# Binding a DUF4189 domain-containing protein with a minibinder

How can a small protein cover exposed hydrocarbon while also accommodating the acids and amides beside it? That is the problem posed by this DUF4189 domain-containing protein from Comamonadaceae, whose site mixes isoleucines with polar residues across loops and a helix. All structures and binding effects described here are inferred by computation, and none has been observed experimentally.

Target sequence: MLFQRFAKPALAIVSSLLLLSACGGGSDVIDTRGSIAVSDTTGKAAIVWGAINQNIANDEARANCGGGDCTVILQFGQCGALSADATLRIYAAAEGDSPTSAQLAADNSCAAKGGQACVAPPDLHARCN

Starting binder, 63 residues: GKRKVLKLRIHILPSGRFDVEVFFADGDRVVHPNLSRERLEEILQSVAEQNPSPVEIEVVVVN

Modelled complex:
């Protein structure tokens, strides 16, 4: 019965298509969203950007972070950055108008929490929507 | 940032979940993997409410 098990999802998508046809009049473009998730216990983290909405950005950040205790610590519409002192296990995230300003804000926040060597984790540089 | 969507390519996975590719007018492409039906509906709603133009929808059934 392979053929029939695909019919239910296809029917639901067709109904959604009709709604899109009826609503073609929006004045703005999509405002893409980002999210940063961190595991405080493992130090694993992820940055997601360019997501079509905040819920998806958050889901993907938690999933990409990879730990069972991964939590979102920043939701961002502009640029987001993560700073960490890996030795002291201090993590901070911040938003900014640019990758540079977001990273500076994150580093400052990490230092304010007592971080002594706050830097972006490897391969997790600031990202923008 | 604000981006115009030209096309959504929706993959219906064997699990009954969805992969959605979003094609933006600036040439960029984003993939949202393994979505629930609820997340797919959120994408469709966001595009319907905010996108200024009709959006092409392509549906692909994954075997």

The starting binder is the first lead, and each design is made from, and compared with, the current lead.

## Design 1

Q: What does Val47→Tyr do in the binder's helix?

A: Predicted affinity falls sharply. Valine only grazes target Ile30 and Ile52, and with tyrosine no reliable binding arrangement emerges. The aromatic ring may be too large for this space.

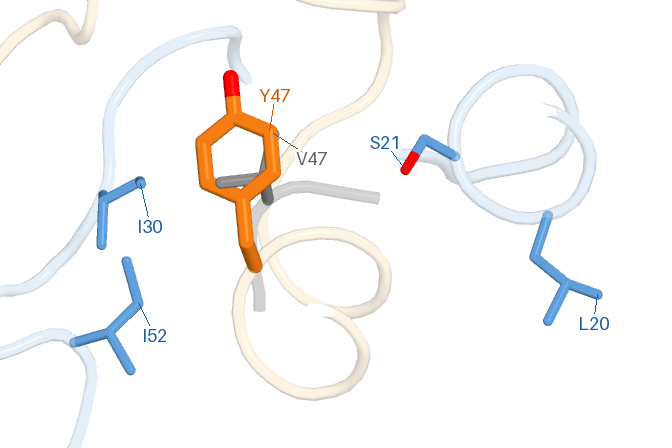
Val47→Tyr near target Leu20, Ser21, Ile30 and Ile52, with the old side chain gray, the new one orange and target residues blue. In every panel, a dashed line is a polar contact in that particular model; the text follows the consensus of the predictions, so the two can differ.

## Design 2

Q: How does Ile12→Leu, in the binder's first strand, affect binding?

A: It is predicted to be neutral. Isoleucine rests against target Ile13, whereas leucine has no consistent partner, so that contact appears dispensable.

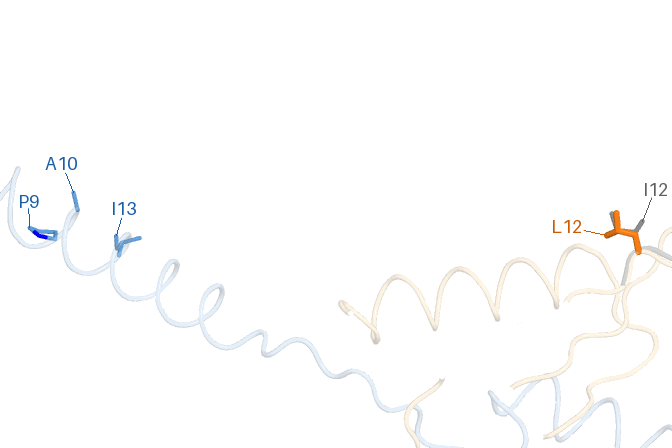
Ile12→Leu near target Pro9, Ala10 and Ile13.

## Design 3

Q: What follows from Gly1→Ser at the binder's N-terminus?

A: Predicted affinity hardly moves. Serine keeps the backbone hydrogen bonds to target Thr32, loses the one to Gly77 and touches Asn129. These changes may offset each other.

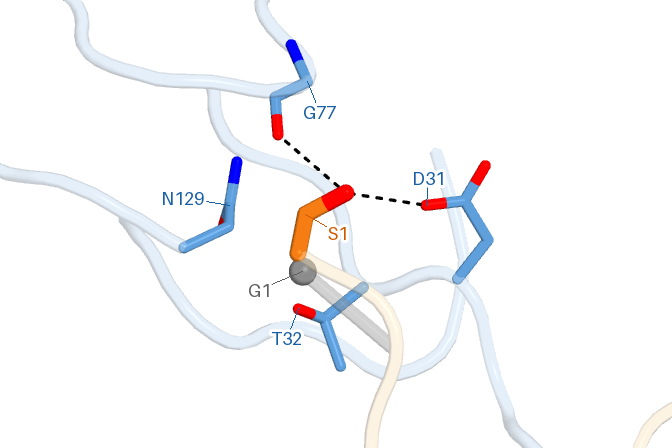
Gly1→Ser with target Asp31, Thr32, Gly77 and Asn129.

## Design 4

Q: What is the effect of Ile43→Gly in the binder's helix?

A: Predicted affinity rises greatly, and this becomes the current lead. Isoleucine lies against target Ile52 and Ile56, while glycine only skims them and Asn53. The binder repositions, gaining backbone hydrogen bonds from Gly1 to target Asp31 and from Val5 to Asp28, plus a contact between Arg3 and Asn129. Binder Val22 and His32 lose interactions with Ile52, and Glu42 loses its bond to Asn53.

Glycine usually costs a helix stability, but here removing the side chain plausibly lets the whole binder settle more favorably.

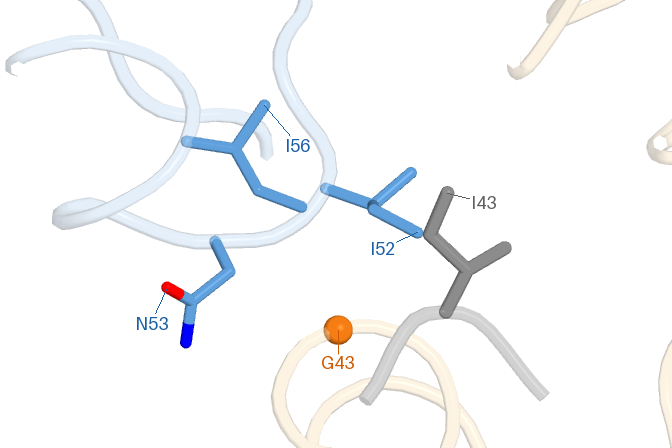
Ile43→Gly facing target Ile52, Asn53 and Ile56.

## Design 5

Q: How does the binder loop mutation Ser53→Tyr fare?

A: It is predicted to be deleterious. Both residues make only glancing contact with target Asp28, so the contacts do not explain the decline.

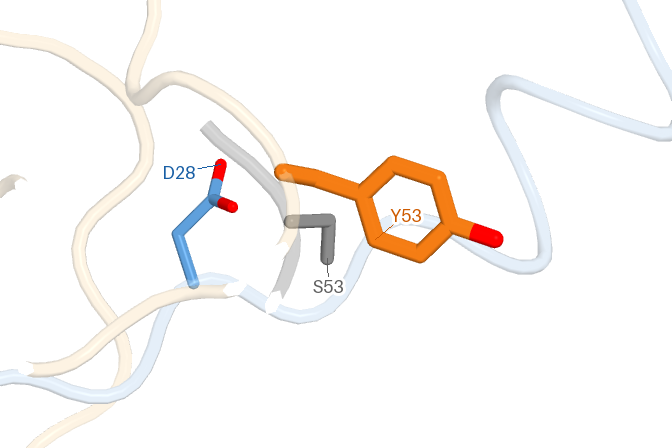
Ser53→Tyr beside target Asp28.

## Design 6

Q: What happens with Arg39→Thr in the binder's helix?

A: Predicted affinity falls. Arginine lies along target Asn55 and Ile56 and forms a salt bridge with Asp59. Threonine retains only the Ile56 contact, and is probably too short, as well as uncharged, to replace it. Binder Ser46 also loses its hydrogen bond to target Asn53, and Gln50 its contact with Asp31.

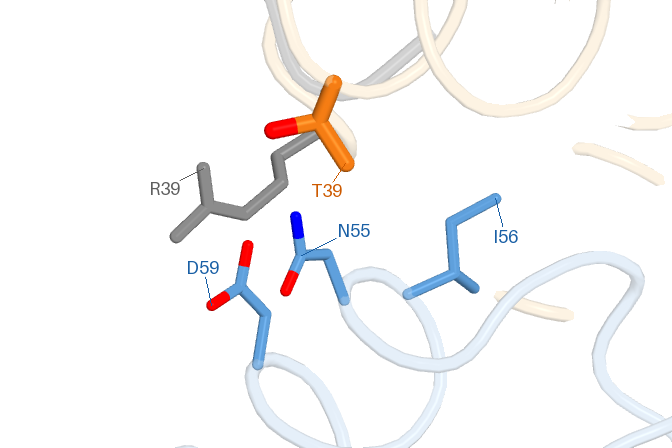
Arg39→Thr with target Asn55, Ile56 and Asp59.

## Design 7

Q: What does Asn51→Gln do in the loop after the binder's helix?

A: The mutation is predicted to be beneficial and joins Gly43 in the current lead. Both amides touch target Asp28, but glutamine lacks asparagine's hydrogen bond to the Val29 backbone. The binder shifts, bringing Gln50 against target Ile30. Binder Val5 loses its backbone bond to Asp28, while Leu8 and Leu44 part from target Ile52 and Leu17, respectively. The new placement may be responsible, since the individual contacts offer no clear explanation.

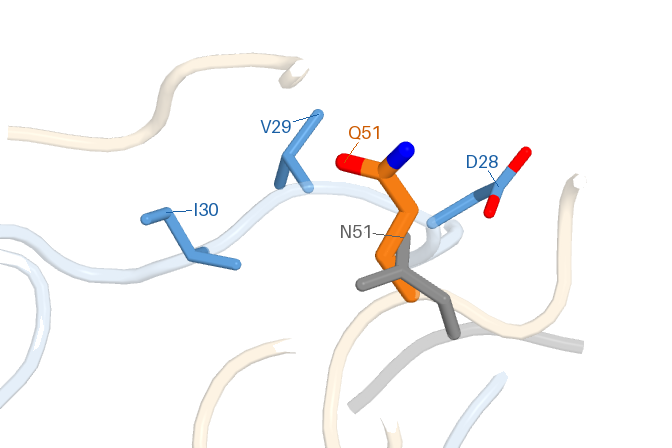
Asn51→Gln near target Asp28, Val29 and Ile30, with the old binder overlaid on the new pose.

## Design 8

Q: How does binding respond to Arg39→Tyr?

A: Predicted affinity falls steeply. Tyrosine touches target Asn55, Ile56 and Asp59, as arginine does, but cannot form the salt bridge. The Ser46 bond to target Asn53 also disappears. New contacts from binder Arg3 and Lys4 do not compensate, nor does removing a positive charge near target Arg62. Filling this space seems insufficient without the charge pairing.

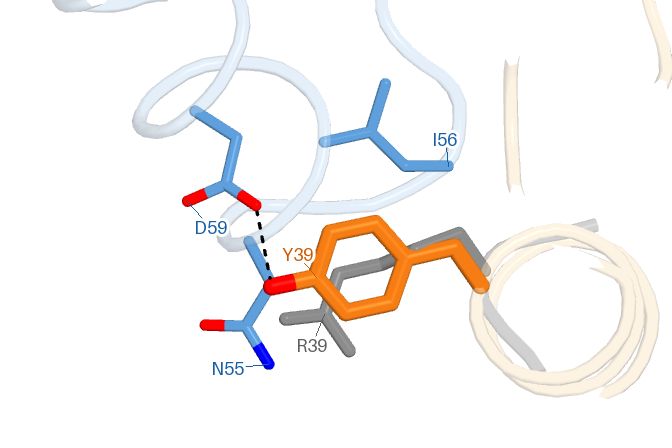
Arg39→Tyr with target Asn55, Ile56 and Asp59.

## Design 9

Q: What comes of Glu38→Lys in the binder's helix?

A: The charge reversal is predicted to be neutral. Neither residue holds a lasting contact with the target, which probably explains the tolerance. Elsewhere, binder Gly1 swaps a backbone partner, target Gly77, for Asn129.

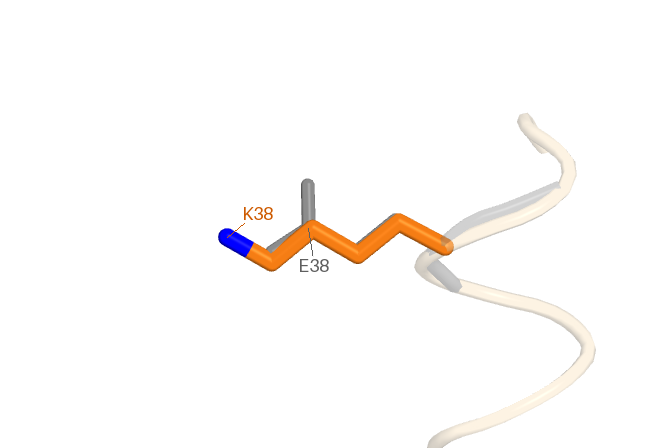
Glu38→Lys, with no target residue close enough to draw.

## Design 10

Q: How does Leu35→Lys, in the loop before the binder's helix, turn out?

A: Predicted affinity falls. Lysine preserves leucine's contact with target Ile56 and adds a salt bridge to Glu60. Binder His32 and Leu44 gain contacts too, but Pro33 leaves Glu60, and Ser46 and Ser53 lose hydrogen bonds to target Asn53 and Asp28, respectively. A charge pair must repay the cost of shedding water, and this one may not cover that along with the other losses.

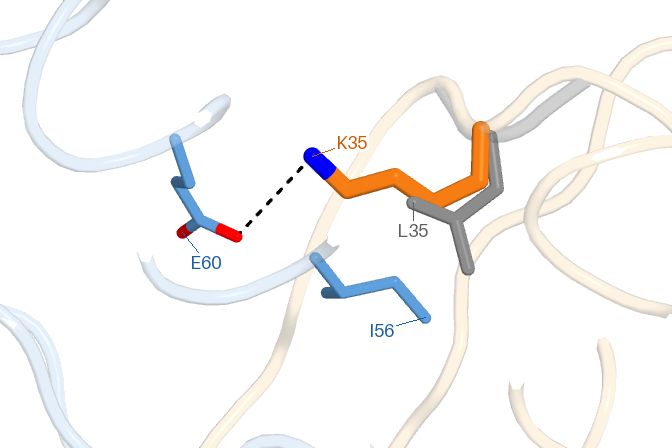
Leu35→Lys beside target Ile56 and Glu60.

## Design 11

Q: What does Arg3→Gln do in the binder's N-terminal loop?

A: Predicted affinity stays about level. Glutamine gives up the contact with target Thr32 but keeps the backbone hydrogen bond to Ile30, amid small rearrangements elsewhere. The main chain seems to matter more here than the side chain.

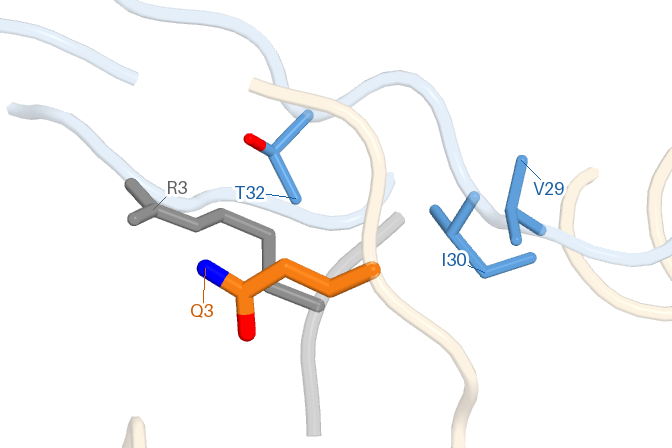
Arg3→Gln alongside target Val29, Ile30 and Thr32.

## Design 12

Q: What is the result of Gly43→Ala?

A: It is predicted to be deleterious. Where glycine only brushes the target, alanine presses against Ile52, and the binder moves. Although alanine generally suits helices, even a methyl group appears to obstruct the preferred fit.

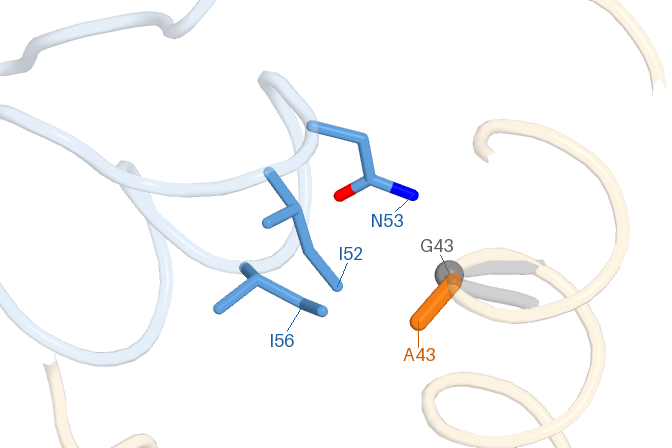
Gly43→Ala facing target Ile52, Asn53 and Ile56.

## Design 13

Q: How does the binder loop mutation Pro33→Asn affect binding?

A: Predicted affinity falls. Proline nestles against target Glu60, whereas asparagine hydrogen-bonds to it through the backbone. Losing proline's rigidity may cost more than the bond returns.

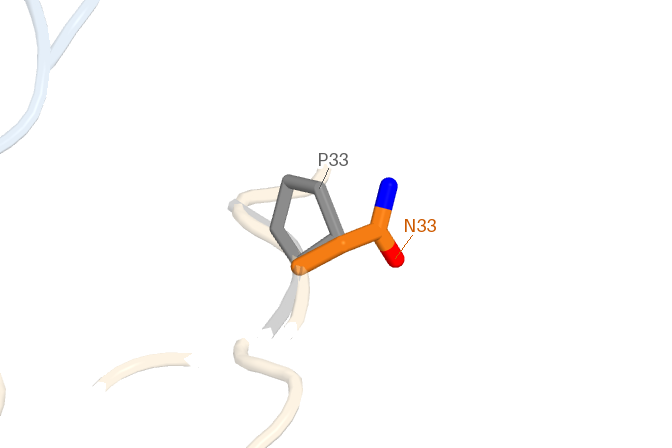
Pro33→Asn, with no target residue close enough to draw.

## Design 14

Q: What follows from Arg39→Glu?

A: This mutation is predicted to be deleterious. The salt bridge and the contacts with target Asn55 and Ile56 vanish, and a negative charge now sits near Asp59, probably repelling it. Farther away, binder Lys2 takes over from Gly1 in bonding to the backbone of target Thr32 and Gly77, and Phe24 loses touch with Thr32.

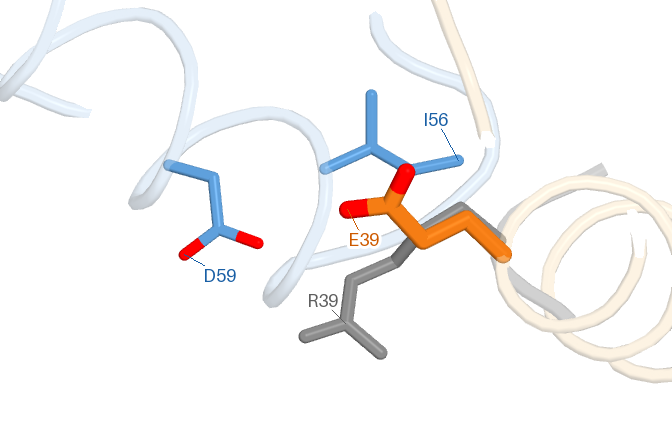
Arg39→Glu near target Ile56 and Asp59.

## Design 15

Q: How does Val47→Leu fare?

A: Predicted affinity falls. In the current lead, valine fits against target Ile30 and Ile52. Leucine keeps Ile30 but trades Ile52 for Leu20. Together with the tyrosine result, this suggests a space suited to a compact hydrophobic side chain.

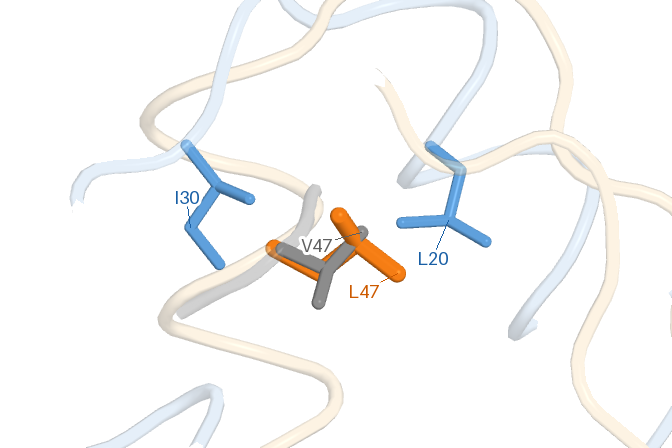
Val47→Leu near target Leu20 and Ile30.

## Design 16

Q: What happens with Gly43→Gln?

A: Predicted affinity falls by a large margin. Glutamine reaches target Ile52 and Ile56 and the binder shifts, with Val30, His32 and Gln50 gaining interactions. Yet like isoleucine and alanine, it trails glycine, suggesting that a side chain here gets in the way. Placing a polar amide against hydrocarbon may add to the penalty.

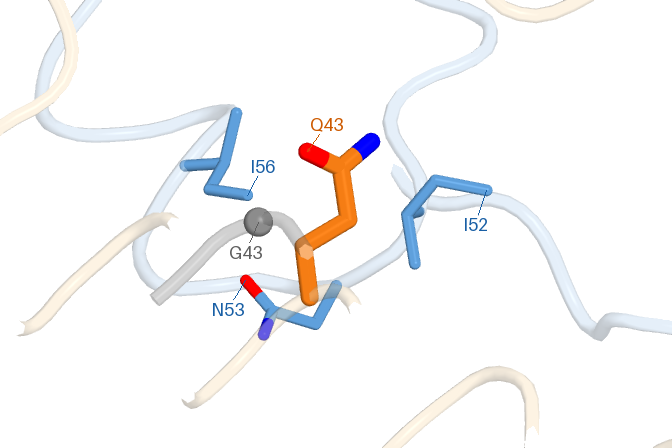
Gly43→Gln facing target Ile52, Asn53 and Ile56.

## Design 17

Q: What is the effect of Arg39→Lys?

A: It is predicted to be neutral, so arginine stays. Lysine loses target Asn55 but keeps the Ile56 contact and the Asp59 salt bridge, with minor contact changes elsewhere. Of the replacements tried here, only this one preserves both the positive charge and the predicted affinity, which points to the salt bridge as the key feature.

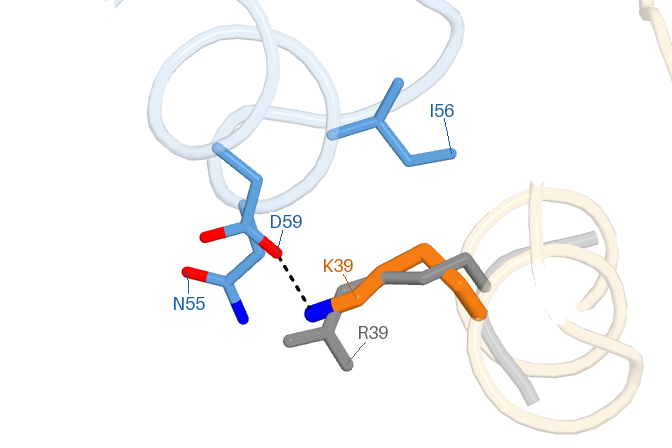
Arg39→Lys with target Asn55, Ile56 and Asp59.

## What the target wants

The best binder overall is design 7, carrying Ile43→Gly/Asn51→Gln. Its predicted affinity is far above that of the start, and its interface is modelled with confidence.

Final sequence: GKRKVLKLRIHILPSGRFDVEVFFADGDRVVHPNLSRERLEEGLQSVAEQQPSPVEIEVVVVN

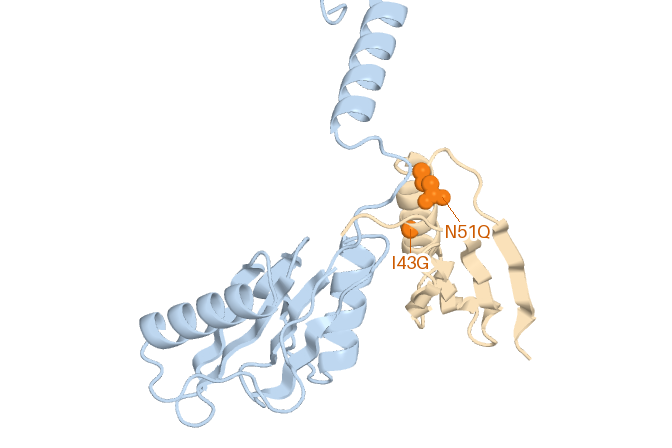
The final complex, with the target pale blue, the binder pale orange and the mutated positions as orange spheres.

At the target's loop from Asp28 to Thr32, the predictions favor backbone pairing through binder positions 1 and 3, where the side chain has some freedom. Binder Lys2 and Lys4 form salt bridges with target Asp31 and Asp28, respectively, though neither is tested by mutation. Near Asp28, glutamine is preferred to asparagine at binder position 51, and serine to tyrosine at 53.

Over target Ile30, Ile52 and Ile56, the predictions favor a close, uncrowded fit: glycine at binder position 43, valine at 47 and leucine at 35, with Val5, Val22, Phe24 and His32 completing the cover. At the polar edge, they favor a long, positive side chain at 39 to meet target Asp59, and proline at 33 beside Glu60. The bond from binder Ser46 to target Asn53 may be worth preserving, since several designs with lower predicted affinity lose it.

The changes to avoid, by these predictions, are adding a side chain at 43, enlarging 47 and removing the positive charge at 39. A new salt bridge or hydrogen bond to target Glu60 brings no predicted gain when it costs the binder Leu35 or Pro33.